Engineer: The target is TSI2 from Pseudomonas aeruginosa.

Target sequence: MGSSHHHHHHSSGLVPRGSHMMNLKPQTLMVAIQCVAARTRELDAQLQNDDPQNAAELEQLLVGYDLAADDLKNAYEQALGQYSGLPPYDRLIEEPAS

Starting minibinder sequence: SSPSLRMLDELRVFTEQVIAWLKGLGPPFAELVAQYEELLEILKALRASGKEPTKEQIRELHRIFAELRPKLVAQVDEVNRAAAQ

Computed backbone of the complex, before any changes:
Amino acid sequence: MGSSHHHHHHSSGLVPRGSHMMNLKPQTLMVAIQCVAARTRELDAQLQNDDPQNAAELEQLLVGYDLAADDLKNAYEQALGQYSGLPPYDRLIEEPAS
Amino acid sequence: SSPSLRMLDELRVFTEQVIAWLKGLGPPFAELVAQYEELLEILKALRASGKEPTKEQIRELHRIFAELRPKLVAQVDEVNRAAAQ
């Protein structure tokens, strides 16, 4: 249980409480989305093609990756409302052409 | 035990942990609990045979886990949102 004392907040008296949202830059979101999608595909492939020795660990990791993907998708959808020229989410998670 | 039989044991333990967690949330999740309990019975039956699971049986297990995972993820997301309020 690390990080319970690690807080990110604005302490200035001039900044209204709760009015600032911590937003990642669109470029950061895009890279993170692509990495999570690629790793999720790799883990799924291991369940299908590899010796199943660590299947329980892979299932648990996939839950975690799916949760991260949902959070990133939600954040990216907010970025789509703020910035023009961003690709649609489905474009980011497409498997590279073989 | 063999690597595949160990895998069945580890999947059983994971499934038991999921069931325990879901039951702790109360009645609204009874259908998902029932689905994981059905999966648990499959894992127990395969393990009780003492034989290596076939490739078809392993693929079926993966399919069932993959079918249930989005439902589990949705529930974890819901609990996390409620805890953040």

Analyst: All structures and effects of sequence changes here are inferred from computational predictions rather than measured.

Engineer: The first trial puts L11I+R69E into the binder. How does it fare?

Analyst: It scores far below the starting design. Originally, binder L11 on helix 1 rests against target A55 and A56, while R69 on helix 3 forms a salt bridge with target E59 and packs against L62 and V63. The variant has no reliable placement. Glutamate at 69 plausibly repels that acidic patch, though L11I may contribute.

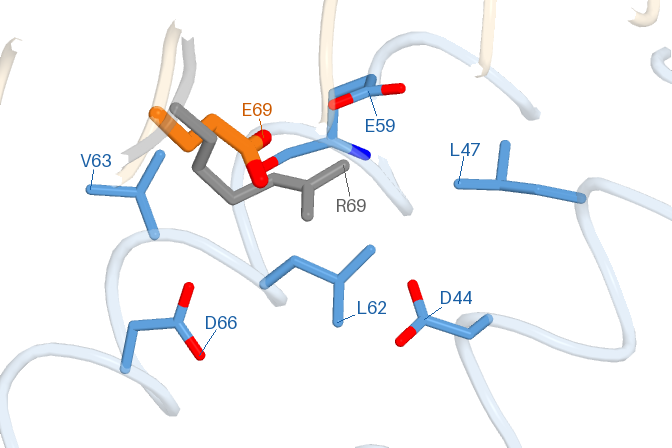
R69E is overlaid on the earlier pose near target E59, L62 and V63, with the old side chain gray, the new orange and target residues blue. Only one of the repeated predictions is pictured each time, with dashes for its possible hydrogen bonds; the description keeps to bonds found in a majority of the models.

Engineer: What about M7K+F14R, both on helix 1?

Analyst: Predicted binding is much weaker. Binder M7 normally covers target P52 and A55, and F14 lies against target E59 and Q60. With both charged, the binder's position becomes uncertain, suggesting that positive charge cannot substitute for this nonpolar packing.

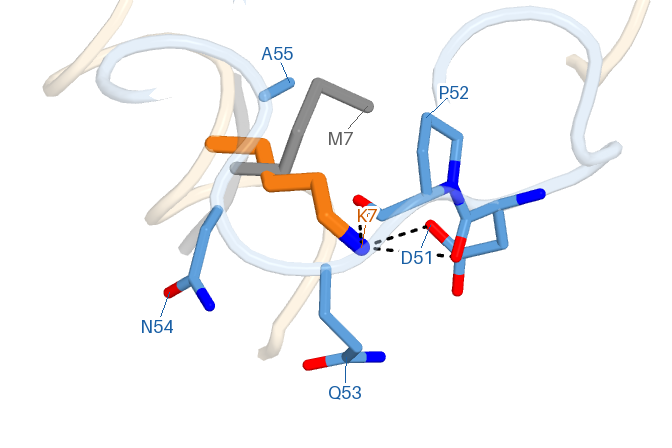
M7K is shown beside target P52, Q53 and A55.

Engineer: And V76E+D77N on helix 3?

Analyst: The pair is computed to be unfavorable. Binder D77 sits near the like charges of target D70 and D71, whereas N77 hydrogen-bonds to D70 and N74. That looks helpful, but E76 puts a charge against target L67, where valine offers a hydrophobic match. This cost may outweigh the new bonds, although packing also shifts elsewhere.

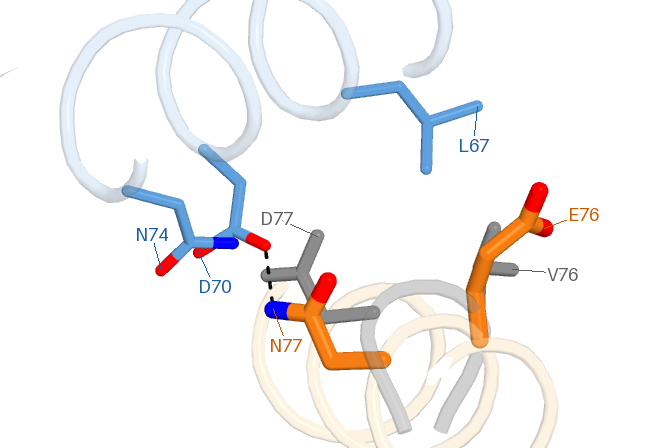
D77N+V76E appears near target L67, D70 and N74, with the old binder overlaid on the new pose.

Engineer: How does I58F+F65L, on the same helix, compare?

Analyst: It falls far below the incumbent, still the starting design. Binder I58 only grazes target P52, while F65 presses against target E59. No dependable complex emerges afterward, so crowding at 58 and loss of the ring at 65 are only possible explanations.

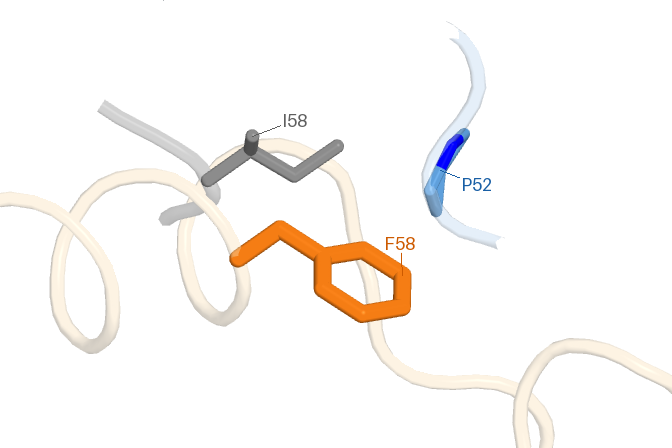
I58F is shown beside target P52.

Engineer: What does L11N+D77R do?

Analyst: It is predicted to impair binding severely, leaving no trustworthy pose. Arginine at binder 77 might be expected to suit target D70 and D71. However, polar asparagine replaces the leucine covering target A55 and A56, which may cost more.

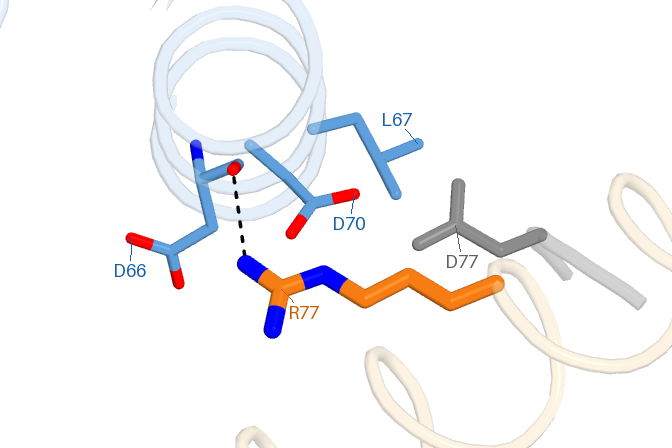
D77R is shown with target D66, L67 and D70.

Engineer: Next is V13E+E52D, in helix 1 and a loop.

Analyst: This scores above the starting design and becomes the incumbent. Neither binder position makes lasting contact with the target, before or after, so the contacts do not explain the gain.

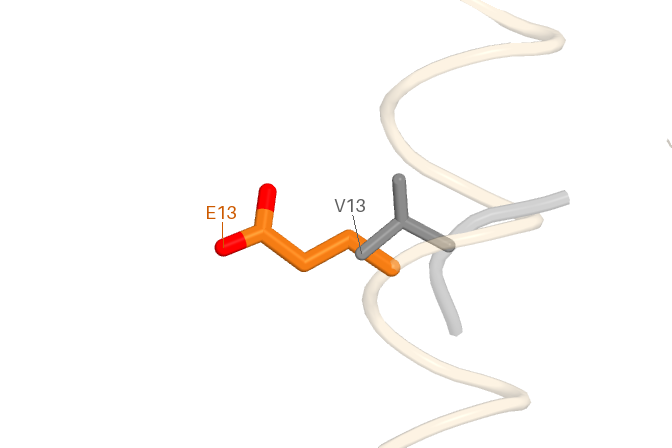
V13E is shown with no target residue close enough to draw.

Engineer: What happens on adding E10D+Q17R to helix 1?

Analyst: Predicted binding is essentially unchanged, and the pair is dropped. Binder residue 10 skims target Q53 and A56 with either acid. The longer R17 just reaches target Q60, where Q17 has no stable contact, apparently too little to matter.

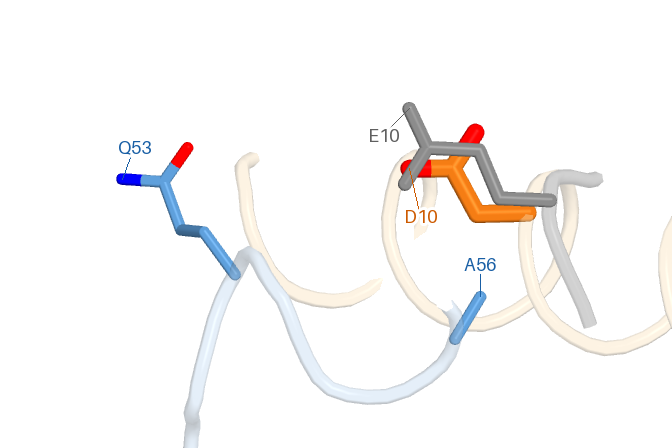
E10D is shown beside target Q53 and A56.

Engineer: And the trial with E10D+F29Y+I42K+K51R?

Analyst: It is predicted to improve binding, so all four replacements carry forward. Binder D10 now brushes only target A56, where E10 also brushes Q53. Binder loop positions 29 and 51 and helix 2 position 42 have no persistent target contact in either design. The contacts offer no explanation, and no single replacement can take the credit.

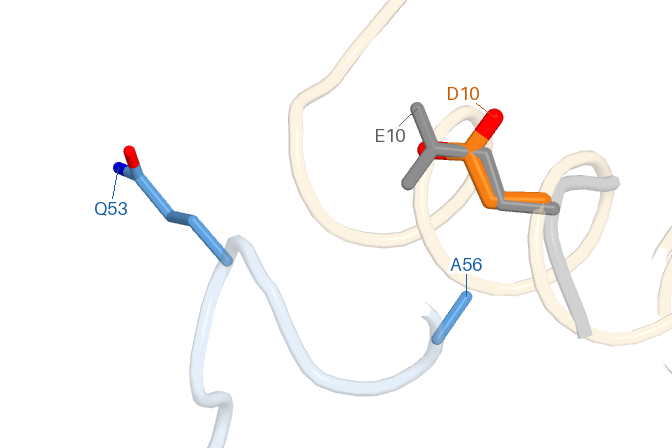
E10D appears with target Q53 and A56.

Engineer: What about M7Q+I58F+F65K+R69H?

Analyst: The combination is computed to be strongly unfavorable, with no convincing docking arrangement. In the incumbent, binder R69 bridges target D44 and E59, a job that shorter, mostly neutral histidine probably cannot do. The nonpolar M7 and F65, against target A55 and E59 respectively, also turn polar, while binder 58 grows beside target D51. Any of these could contribute.

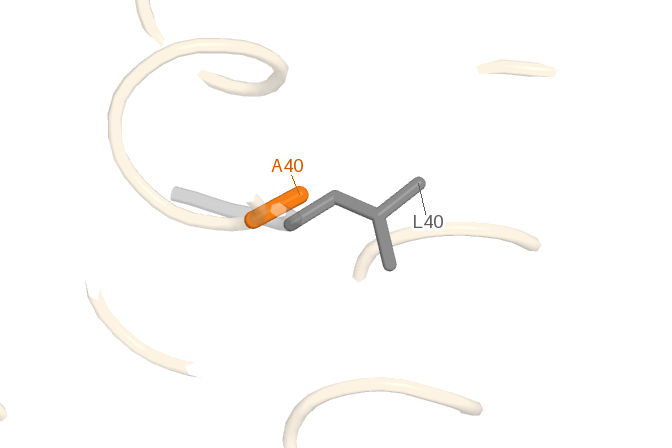
L40A, a separate replacement, is shown with no target residue close enough to draw.

Engineer: That leaves out L40A+E78A, the trial that comes just before that combination, on the same incumbent. How does it fare?

Analyst: It scores about level and is not kept. Binder 40 on helix 2 and 78 on helix 3 lack stable target contacts with either side chain, which may be why trimming them matters so little.

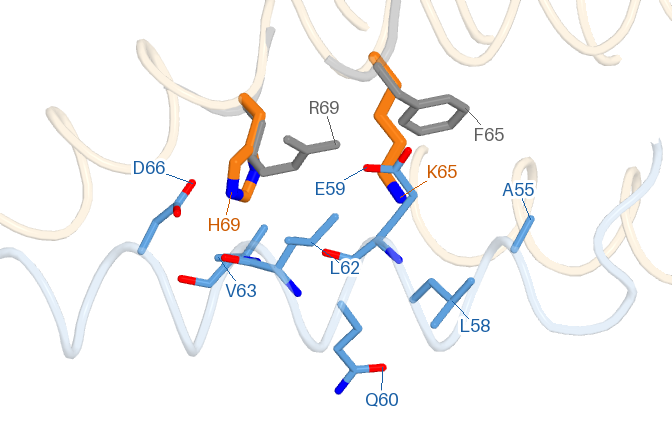
R69H+F65K, from M7Q+I58F+F65K+R69H, is overlaid on the earlier pose near target E59, L62 and V63.

Engineer: How does P3F+R59S+F65Y+V73L fare?

Analyst: Predicted binding is far weaker. In the incumbent, binder P3 meets target Q53, R59 pairs with target D50, F65 lies on target E59, and V73 nestles among target V63, D66 and L67. The variant cannot be placed reliably. Serine cannot keep the salt bridge, and the three larger side chains may fit poorly.

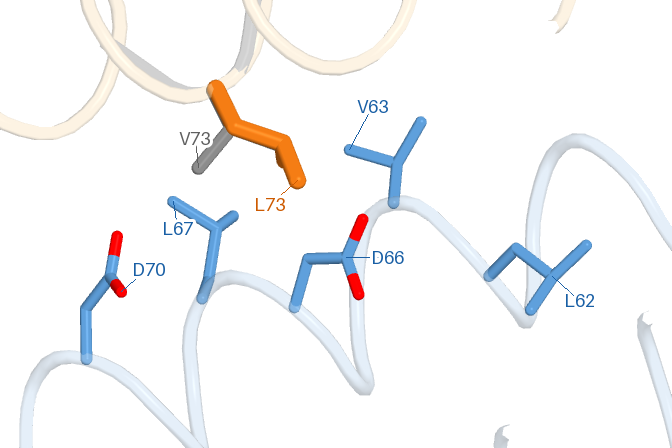
V73L is overlaid on the earlier pose near target V63, D66 and L67.

Engineer: And P3H+D10V+F14I+I58Y?

Analyst: That scores far below the incumbent, and the binder adopts a different pose. Its residue 3 leaves target Q53 for T40 and a hydrogen bond to D66, and residue 10 moves from target A56 to L47. Binder I14 meets target A55, L58 and E59 instead of E59 and Q60, while Y58 leaves target D51 for D66 and L67. These new contacts apparently cannot make up for the original arrangement.

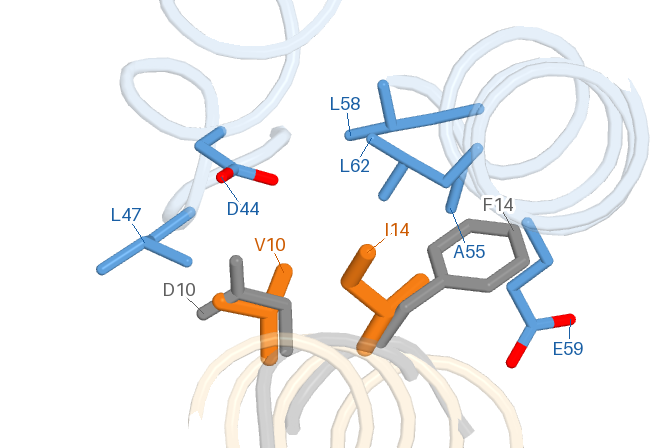
F14I+D10V appears near target L47, A55, L58 and E59, with the old binder overlaid on the new pose.

Engineer: What comes of L72N+V76P on helix 3?

Analyst: It is predicted to impair binding greatly. Binder 72 grazes target V63 either way, but P76 loses valine's contact with target L67, and binder V73 and K55 lose packing on target V63 and D50 respectively. Proline lacks a backbone amide hydrogen and may distort the helix; asparagine could also weaken the binder's own packing.

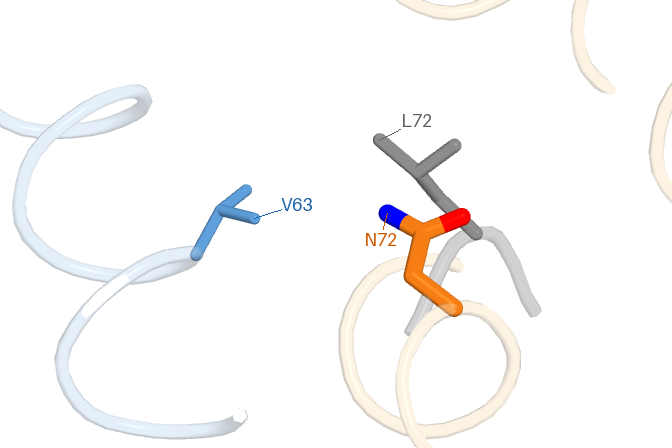
L72N is shown beside target V63.

Engineer: What about H62I+R69V?

Analyst: This is computed to be highly unfavorable, and the pose is unresolved. In the incumbent, binder H62 touches target P52. Valine at 69 cannot reproduce arginine's salt bridges to target D44 and E59. Every R69 variant fares far worse, suggesting that reach and positive charge matter, though each includes other replacements.

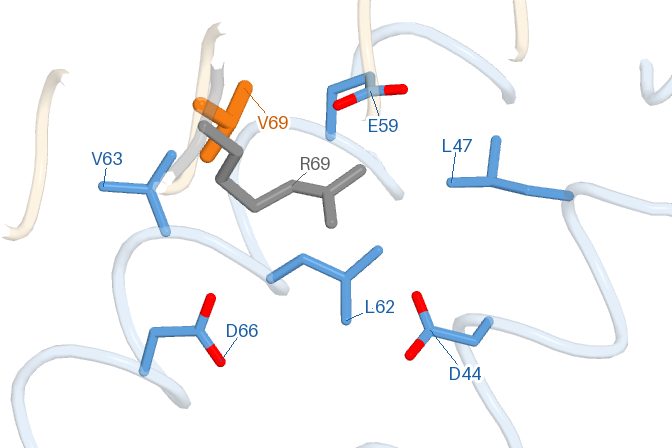
R69V is overlaid on the earlier pose near target D44, E59 and D66.

Engineer: How does Q17R+P70K compare?

Analyst: Predicted binding is stronger, making this the incumbent. Binder R17 hydrogen-bonds to target Q60, a contact Q17 lacks. Binder 70 has no stable target contact either way, but nearby R69 adds a salt bridge to target D66, H62 hydrogen-bonds to target E59, and M7 regains target P52. Some packing disappears, including binder V76 against target L67. Removing proline may let helix 3 settle differently. Since Q17R gives no gain alongside E10D earlier, it cannot simply take the credit.

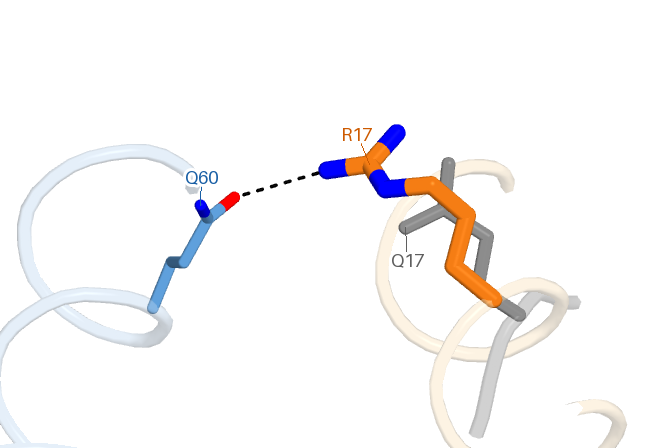
Q17R is shown beside target Q60.

Engineer: And M7W+L11V on helix 1?

Analyst: The pair scores below the incumbent. Binder W7 keeps methionine's contacts with target P52 and A55, and V11 touches target A55 as well as A56. Binder V76 regains target L67, but H62 loses its hydrogen bond to target E59. The new shapes may shift the binder enough to sacrifice that bond.

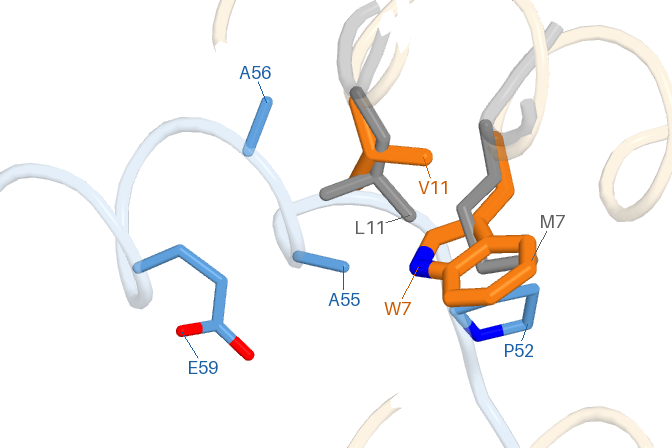
M7W+L11V is shown with target P52, A55, A56 and E59.

Engineer: Which design is best overall?

Analyst: The one carrying E10D+V13E+Q17R+F29Y+I42K+K51R+E52D+P70K. It scores far above the start, with a confidently predicted interface.

Final sequence: SSPSLRMLDDLREFTERVIAWLKGLGPPYAELVAQYEELLEKLKALRASGRDPTKEQIRELHRIFAELRKKLVAQVDEVNRAAAQ

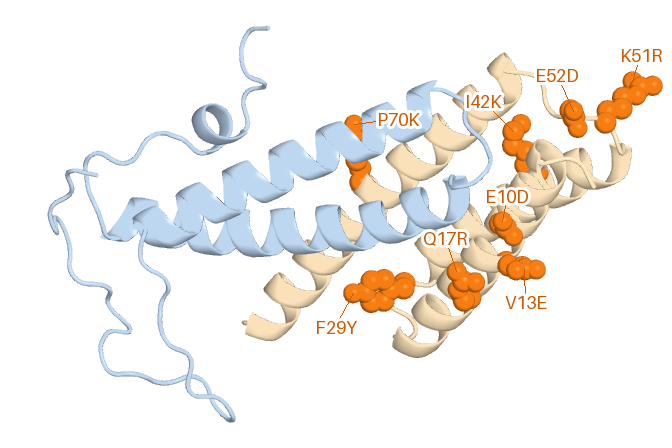
The final complex shows the target in pale blue and the binder in pale orange, with side chains that differ from the start as orange spheres.

Engineer: What does this target want from a binder?

Analyst: The predictions favor nonpolar packing combined with well-placed partners for the target's acids. On binder helix 1, that means M7 and L11 over target P52, A55 and A56, aromatic F14 against target E59 and Q60, and a long hydrogen-bond donor at 17 reaching Q60.

On helix 3, they favor a long, positive R69 among target D44, E59 and D66, with aromatic F65 and hydrogen-bonding H62 at target E59. Farther along, hydrophobic L72 meets target L67, and compact V73 lies against target D66 and D70.

They disfavor losing R69, making the nonpolar contacts polar or charged, and placing proline at 76. Extra bulk at 7, 58 or 73 also appears only in lower-scoring variants. Replacements away from the interface accompany every gain and deserve exploration, but because all changes come in groups, each positional preference remains an inference.